Design review of a nanobody against amicyanin

The target was amicyanin from Roseovarius: MILKRRQFLACSGAALAVPARAHDKSFTVVIRSFSFEVPESELHPTDKVTFVNHDIAAHTASAIDGSWDTGILEKGESITLTIAQGWIGDFYCVFHPNMTGTLLIGSL

The starting nanobody, numbered sequentially along the chain, was: QVQLQESGGGLVQAGGSLRLSCAAAGRSLSRYPMGWFRQAPGKEREFVGTMNALGVRTYYADSVKGRFIISRDNAKNTVYLQMNSLKPEDTAVYYCAAITGSIKTEEGAQYWGQGTQVTVSS

Modelled complex:
């Protein structure tokens, strides 16, 4: 999206909504004590989210509709995913189905 | 890194069955969701199905649902695609992939196999 109005470097467009957020931000979900410590910020496609497992038990973060999955994270492991179009925010650990979390995922 | 190799492709008559295998060398597949994709001549590679790392949840494209079954054997570091009731439309090169992130699109595939040809004659 080219930003316009009052902006330098080819941003213009009087009638178009300017995307209000920066892209490519990085966020962390900490997995600890059989819970997900999820950022409160809104995340968007192209942002990165890192899941870090601080528990001894293995965990996953798996979208409830199957749109995304970290795979299995053993003790101390982490993985960085890039958020894509079509991701839903609700997820759980497949080993511990009551262990749930929600990413607040916005549109592009 | 993970090197994936598909096998079991070939020529089969419509209505027949084939089982594809995807074996890995190097790292274990056990932590990855594993997926199958296919590419017919002149078409984009399309999603066929995935199985989560635990092997308890599967997702299939509508065109193959009820006919194709994904399974995995982590002890053999192998993923399978059982293809039943094959149709000429199933003719394609079939690829396995180890996935992190987006499960139902190519963007989530971290490692790809080289592909195996399946040809379904009428």
């Amino acid at each position: 999206m080219i930003l316009k109005r009052r902006q330098f470097l080819a941003c213009s467009g009087a009638a178009l909504a300017v995307p209000a957020r920066a892209h490519d931000k990085s966020f962390t979900v900490v997995i600890r004590s059989f819970s997900f410590e999820v950022p409160e910020s809104e995340l968007h496609p192209t942002d990165k989210v890192t899941f870090v497992n601080h528990d001894i038990a293995a965990h996953t973060a798996s979208a409830i509709d199957g749109s995304w999955d970290t795979g299995i994270l053993e003790k101390g492991e982490s993985i960085t995913l890039t958020i894509a179009q079509g991701w839903i925010g609700d997820f759980y650990c497949v080993f511990h189905p009551n262990m749930t979390g929600t990413l607040l995922i916005g549109s592009l | 890194q993970v090197q994936l190799q598909e096998s079991g492709g070939g020529l089969v008559q419509a209505g027949g069955s084939l089982r594809l295998s995807c074996a890995a060398a190097g790292r274990s597949l056990s932590r990855y969701p594993m997926g199958w994709f296919r590419q017919a001549p002149g078409k984009e590679r399309e999603f066929v199905g995935t199985m989560n790392a635990l092997g308890v949840r599967t997702y299939y494209a509508d065109s193959v649902k009820g006919r194709f079954i994904i399974s995995r054997d982590n002890a053999k570091n192998t993923v399978y695609l059982q293809m039943n009731s094959l149709k000429p439309e199933d003719t394609a090169v079939y690829y396995c992939a180890a996935i992190t992130g987006s499960i139902k699109t190519e963007e989530g595939a971290q490692y790809w196999g080289q592909g195996t040809q399946v040809t379904v004659s009428s």

All structures and outcomes here were computed, and none came from a measurement.

The first trial, Y59K in the nanobody's CDR2, scored far below the starting design, which served as the baseline. Y59 had rested against target loop residues D65 and G66. A lysine might seem a natural partner for the aspartate, but the variant could not be placed reliably on the target, so its contacts were unknown.

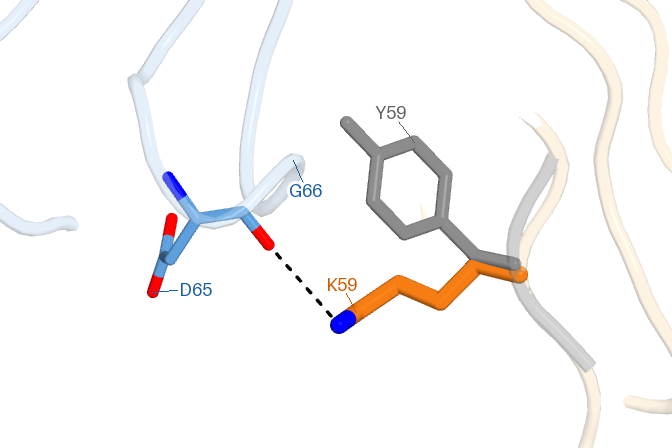
Y59K beside target D65 and G66, with the old side chain in gray, the new one in orange and target residues in blue. Here and below, any dashes link polar atoms that lie close in one sampled model; the discussion ignores those that don't recur across predictions.

P33N, in CDR1, scored level with the baseline and was not kept. Proline had lain against target D69 and G71, whereas asparagine touched only D69 and hydrogen-bonded to its backbone. Losses elsewhere may have offset that bond: binder R57 no longer bonded to target I64, and binder Y59 lost contact with target D65.

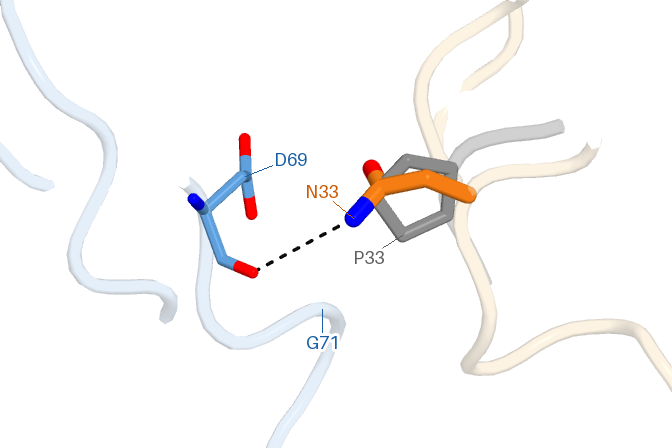
P33N with target D69 and G71.

R57Q, in CDR2, left predicted binding about the same, and arginine stayed. R57 had hydrogen-bonded to target Y92 and the backbone of I64, while the shorter glutamine made no lasting contact. Those bonds apparently contributed little.

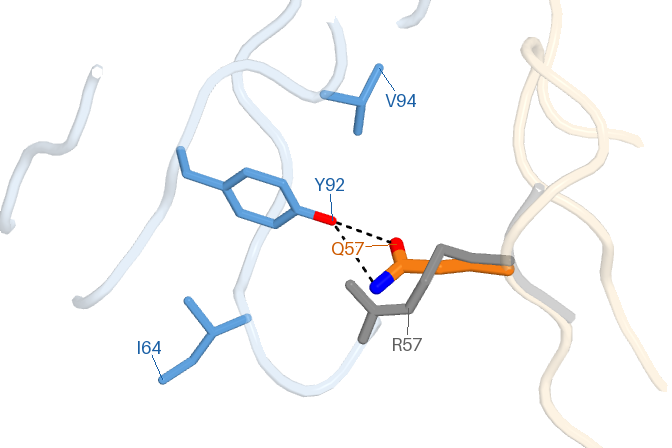
R57Q with target I64, Y92 and V94.

T100V, in CDR3, was predicted to strengthen binding greatly and became the baseline. Threonine had contacted target I79, and valine reached T70 as well. Replacing a hydroxyl with a methyl preserved the branched shape and probably suited the nonpolar surface of I79. The gain came despite lost hydrogen bonds from binder R57 to target Y92 and from binder I103 to target S67.

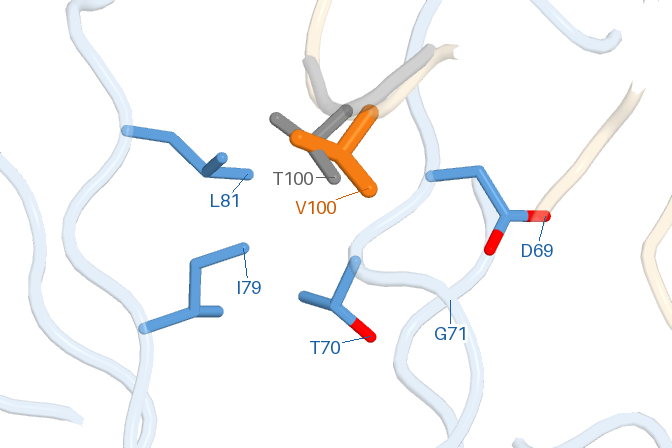
T100V with target D69, T70, G71, I79 and L81.

With L54Y in CDR2, the predicted stability of the complex was essentially unchanged, and leucine was retained. Both side chains lay against target V94 and F95. This hydrophobic patch seemed to accept a larger aromatic group without rewarding it.

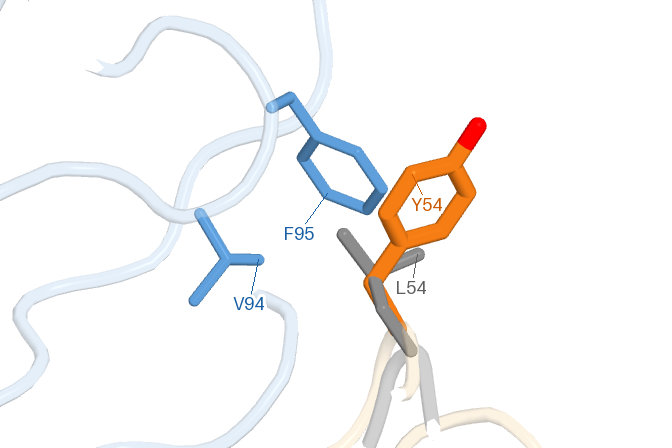
L54Y with target V94 and F95.

V100H, in CDR3, was expected to be a much weaker binder than the baseline. Histidine kept the contact with target I79 but exchanged T70 for L81. Nearby, binder I103 gained contacts with target S67 and W68, while binder K104 lost its hold on target D65 and G66. Taken with the threonine result, this suggested that the site preferred a compact, nonpolar side chain.

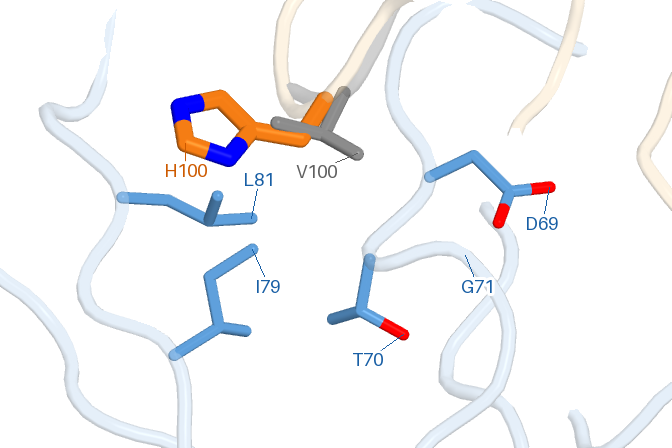
V100H with target D69, T70, G71, I79 and L81.

P33R, in CDR1, was predicted to destabilize the complex severely. No dependable binding arrangement emerged for the variant. Since asparagine had been tolerated, the long arginine may simply have been too large for the space proline occupied against target D69 and G71, despite its complementary charge.

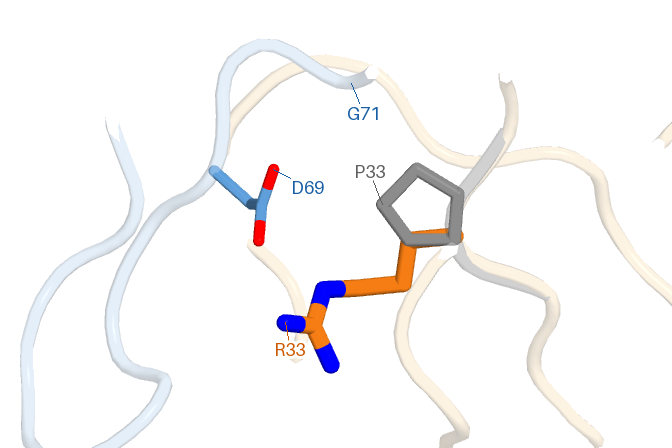
P33R laid onto the earlier design's pose, with target D69 and G71.

S102G, in CDR3, underperformed the baseline in silico by a wide margin. Serine had hydrogen-bonded to target W87, whereas glycine only grazed S67, W68 and W87. The neighboring binder residues also changed partners: I103 traded target D69 for S67, and K104 lost target D65 and G66. Removing the side chain probably both cost an anchor and loosened the loop.

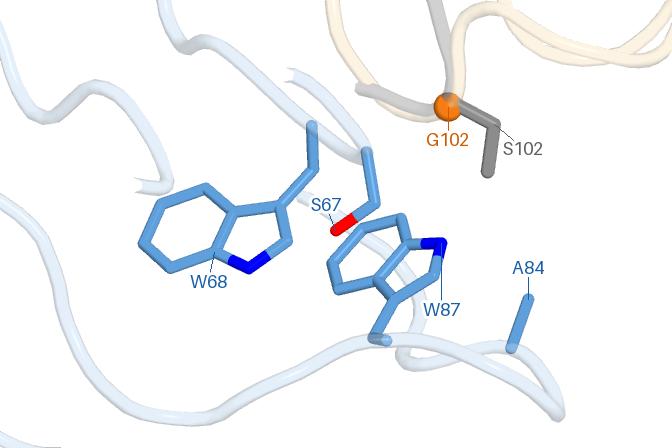
S102G with target S67, W68, A84 and W87.

Y59E, in CDR2, was predicted to weaken binding sharply. Glutamate made no consistent contact where tyrosine had covered target D65 and G66, and CDR3 contacts shifted, including the loss of target T70 by binder V100. Repulsion from D65 could have contributed, but lysine had also fared badly, so loss of the aromatic ring was the likelier common cause.

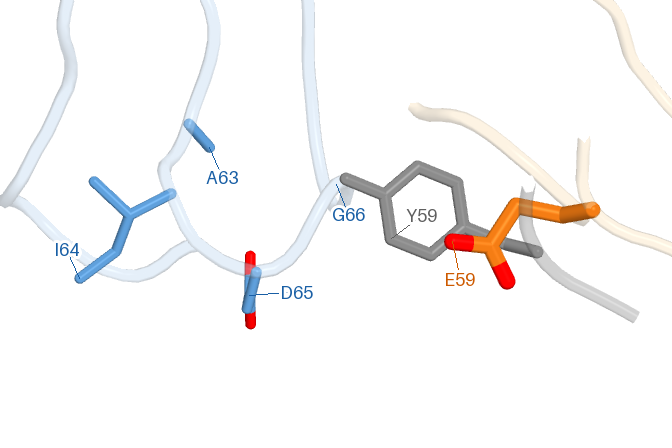
Y59E with target A63, I64, D65 and G66.

G101S, in CDR3, scored far below the baseline. Glycine had formed a main-chain hydrogen bond with the backbone of target D69, and the serine variant gave no trustworthy model of the complex. So close an approach may have left no room for a side chain, or required backbone angles that favor glycine.

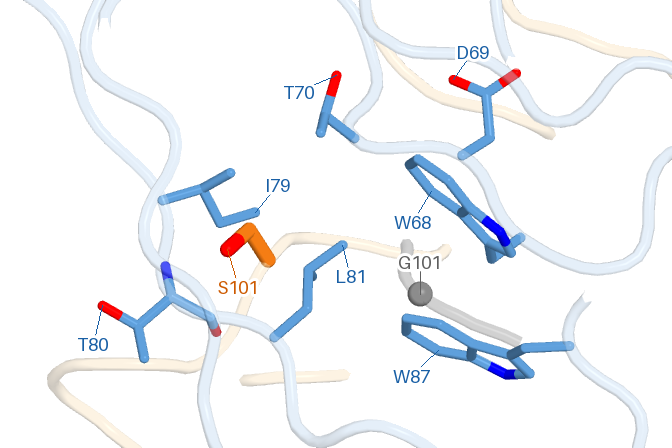
G101S laid onto the earlier design's pose, with target residues including W68, D69, T70 and W87.

The CDR2 mutation N52R was expected to give a far weaker binder. Asparagine had only brushed target D69 and V94, and with arginine the nanobody's placement became uncertain. Crowding was a plausible cause, since a residue that makes little contact can still sit in a confined space.

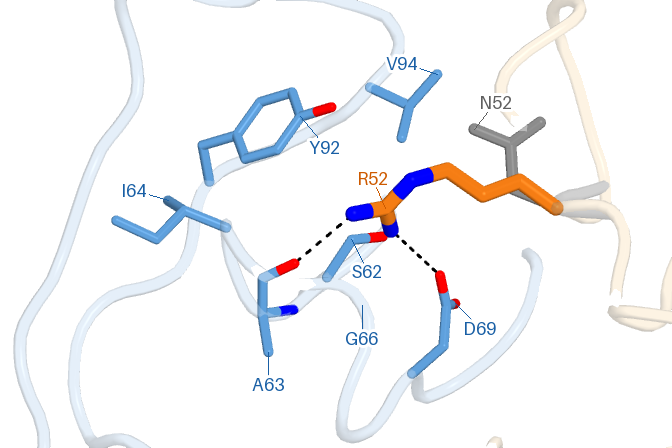
N52R with target residues including I64, D69, Y92 and V94.

R31K, in CDR1, outperformed the baseline in silico and was carried forward with T100V. Lysine preserved both the salt bridge to target E77 and the hydrogen bond between the backbones of this residue and target I72. It also settled against I72, as did binder L54. The slimmer cation may have allowed closer packing around this hydrophobic residue while keeping the charge pair.

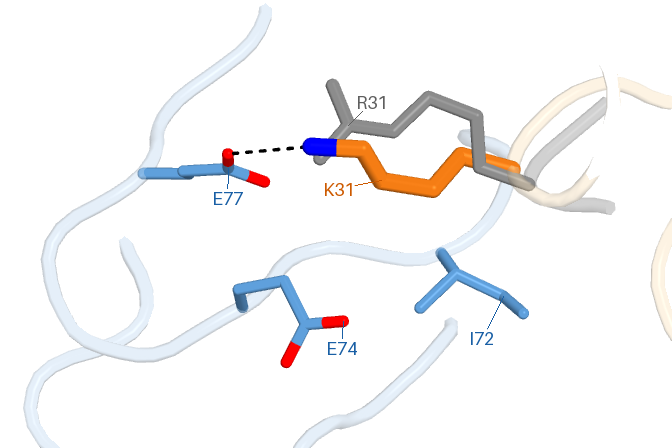
R31K with target I72, E74 and E77.

Q110A, in CDR3, was predicted to destabilize the complex markedly. Neither residue made sustained contact with the target, so direct contacts did not explain the result. Binder V100 lost target T70 and binder K104 lost target G66, while binder I103 gained target S67 and W68, suggesting that glutamine had helped to shape the loop.

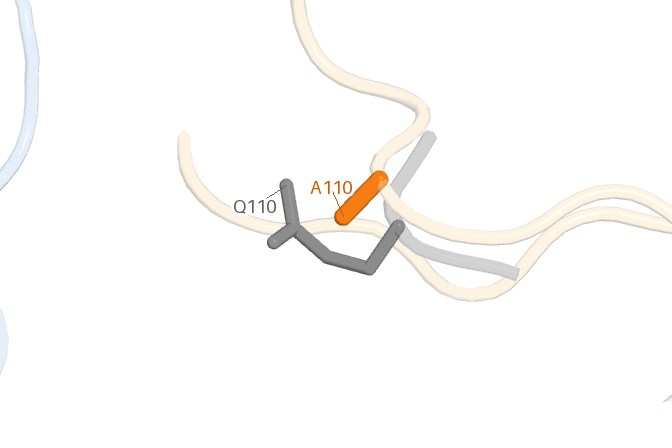
Q110A, with no target residue close enough to draw.

L29I, in CDR1, made no appreciable difference to predicted binding and was not adopted. Neither isomer engaged the target consistently, as would fit a conservative change away from the contact surface.

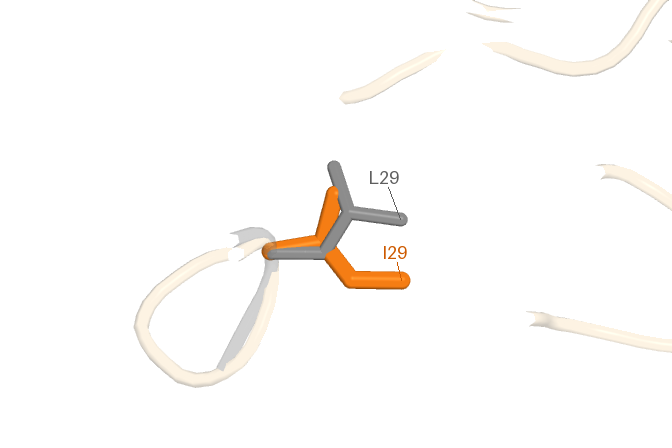
L29I, with no target residue close enough to draw.

I99L, in CDR3, scored above the baseline and joined R31K and T100V in it. Neither isoleucine nor leucine held a contact with the target, which left the gain unexplained. Moving the side chain's branch point might have helped the loop settle, but that remained conjecture.

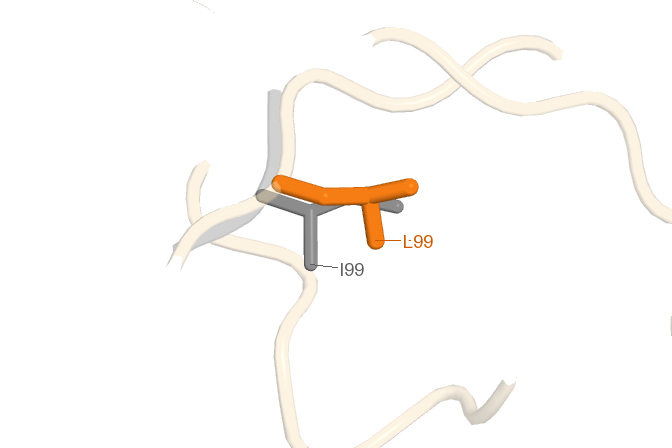
I99L, with no target residue close enough to draw.

S102G, repeated on the R31K/I99L/T100V baseline, was predicted to weaken binding. Again the hydrogen bond to target W87 gave way to glancing contact with S67, W68 and W87. The penalty was smaller than before, but its recurrence supported a role for the serine hydroxyl.

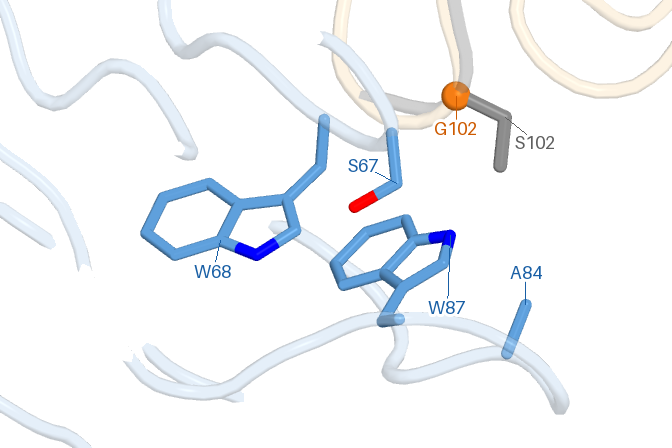
S102G with target S67, W68, A84 and W87.

E107D, in CDR3, scored on a par with the baseline and was set aside. Glutamate had only skimmed target A84, and the shorter aspartate had no regular partner on the target. That marginal contact appeared dispensable.

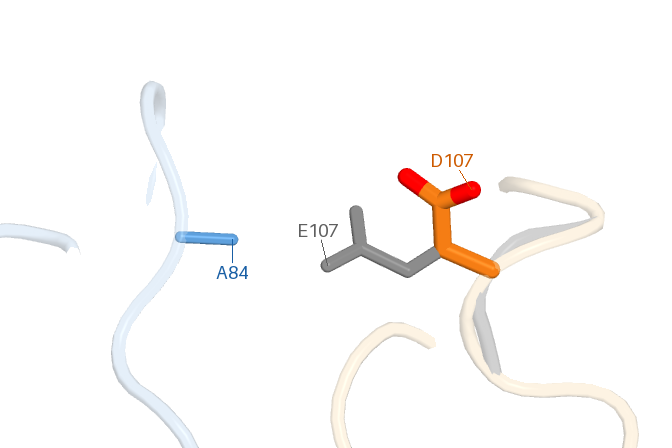
E107D with target A84.

P33N, tried again in CDR1 on the R31K/I99L/T100V baseline, underperformed it in silico. Asparagine again kept proline's contact with target D69 and lost G71, but this time it made no hydrogen bond to the D69 backbone. The missing compensation could explain why a previously neutral mutation now carried a cost.

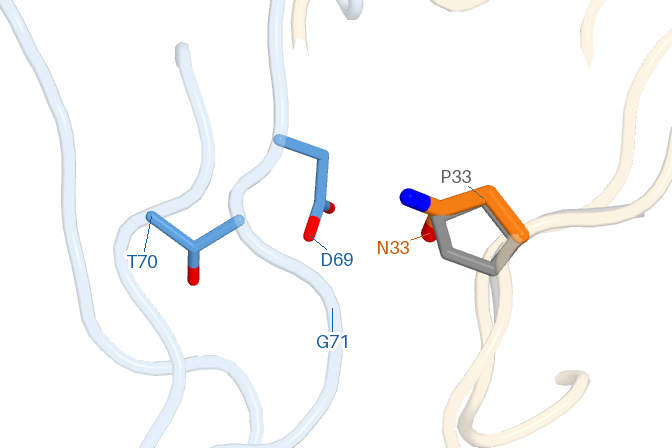
P33N with target D69, T70 and G71.

S102I, in CDR3, was expected to be a much weaker binder. Isoleucine leaned on target A84 in place of the hydrogen bond to W87, while binder L54 lost target I72 and binder V100 lost target T70. With glycine also disfavored, the position seemed to need a small hydrogen-bonding side chain.

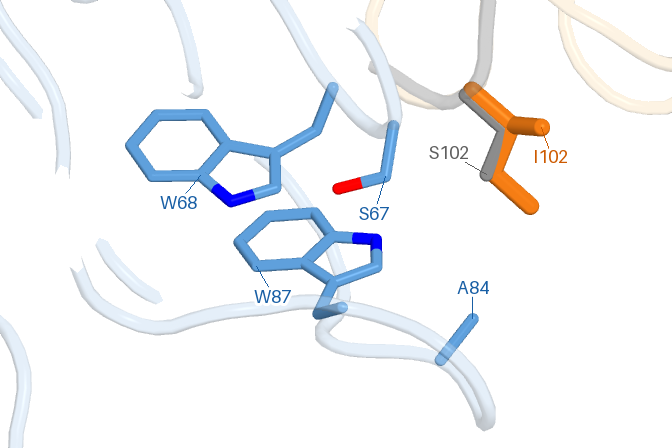
S102I with target S67, W68, A84 and W87.

The best design overall was R31K/I99L/T100V, which scored far above the starting nanobody and had a confidently predicted interface. Its sequence was: QVQLQESGGGLVQAGGSLRLSCAAAGRSLSKYPMGWFRQAPGKEREFVGTMNALGVRTYYADSVKGRFIISRDNAKNTVYLQMNSLKPEDTAVYYCAALVGSIKTEEGAQYWGQGTQVTVSS

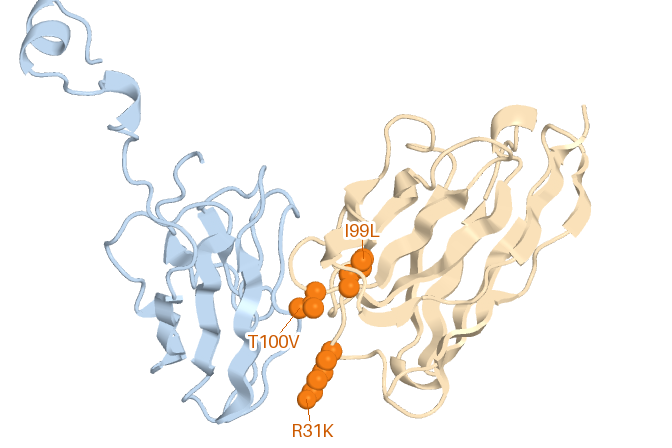
The final complex, with the target in pale blue, the binder in pale orange and side chains that differ from the start as orange spheres.

Overall, the predictions favored a binder whose CDR3 fitted closely along the target's D65 to T70 loop and reached I79 and W87. That meant a compact, nonpolar valine at binder position 100 against target T70 and I79, glycine at 101 for backbone pairing with target D69, and serine at 102 to bond with target W87. Binder I103 and K104 completed this surface but were never varied. Leucine at 99 and glutamine at 110 were also preferred, although neither held a direct contact.

Outside CDR3, the predictions favored lysine at binder position 31, pairing with target E77 and resting on I72, proline at 33 against target D69 and G71, and tyrosine at 59 over target D65 and G66. Either leucine or tyrosine at binder position 54 served for the target's V94 and F95 patch, and binder positions 29, 57 and 107 tolerated the substitutions tried.

The changes to avoid, by these predictions, were arginine at binder position 33 or 52, either charge at 59, a polar residue at 100, a side chain at 101, loss of the hydroxyl at 102 and truncation at 110. Although the target loop carried the acidic D65 and D69, every positive charge introduced near them was predicted to weaken binding greatly, suggesting that close fit mattered more there than complementary charge.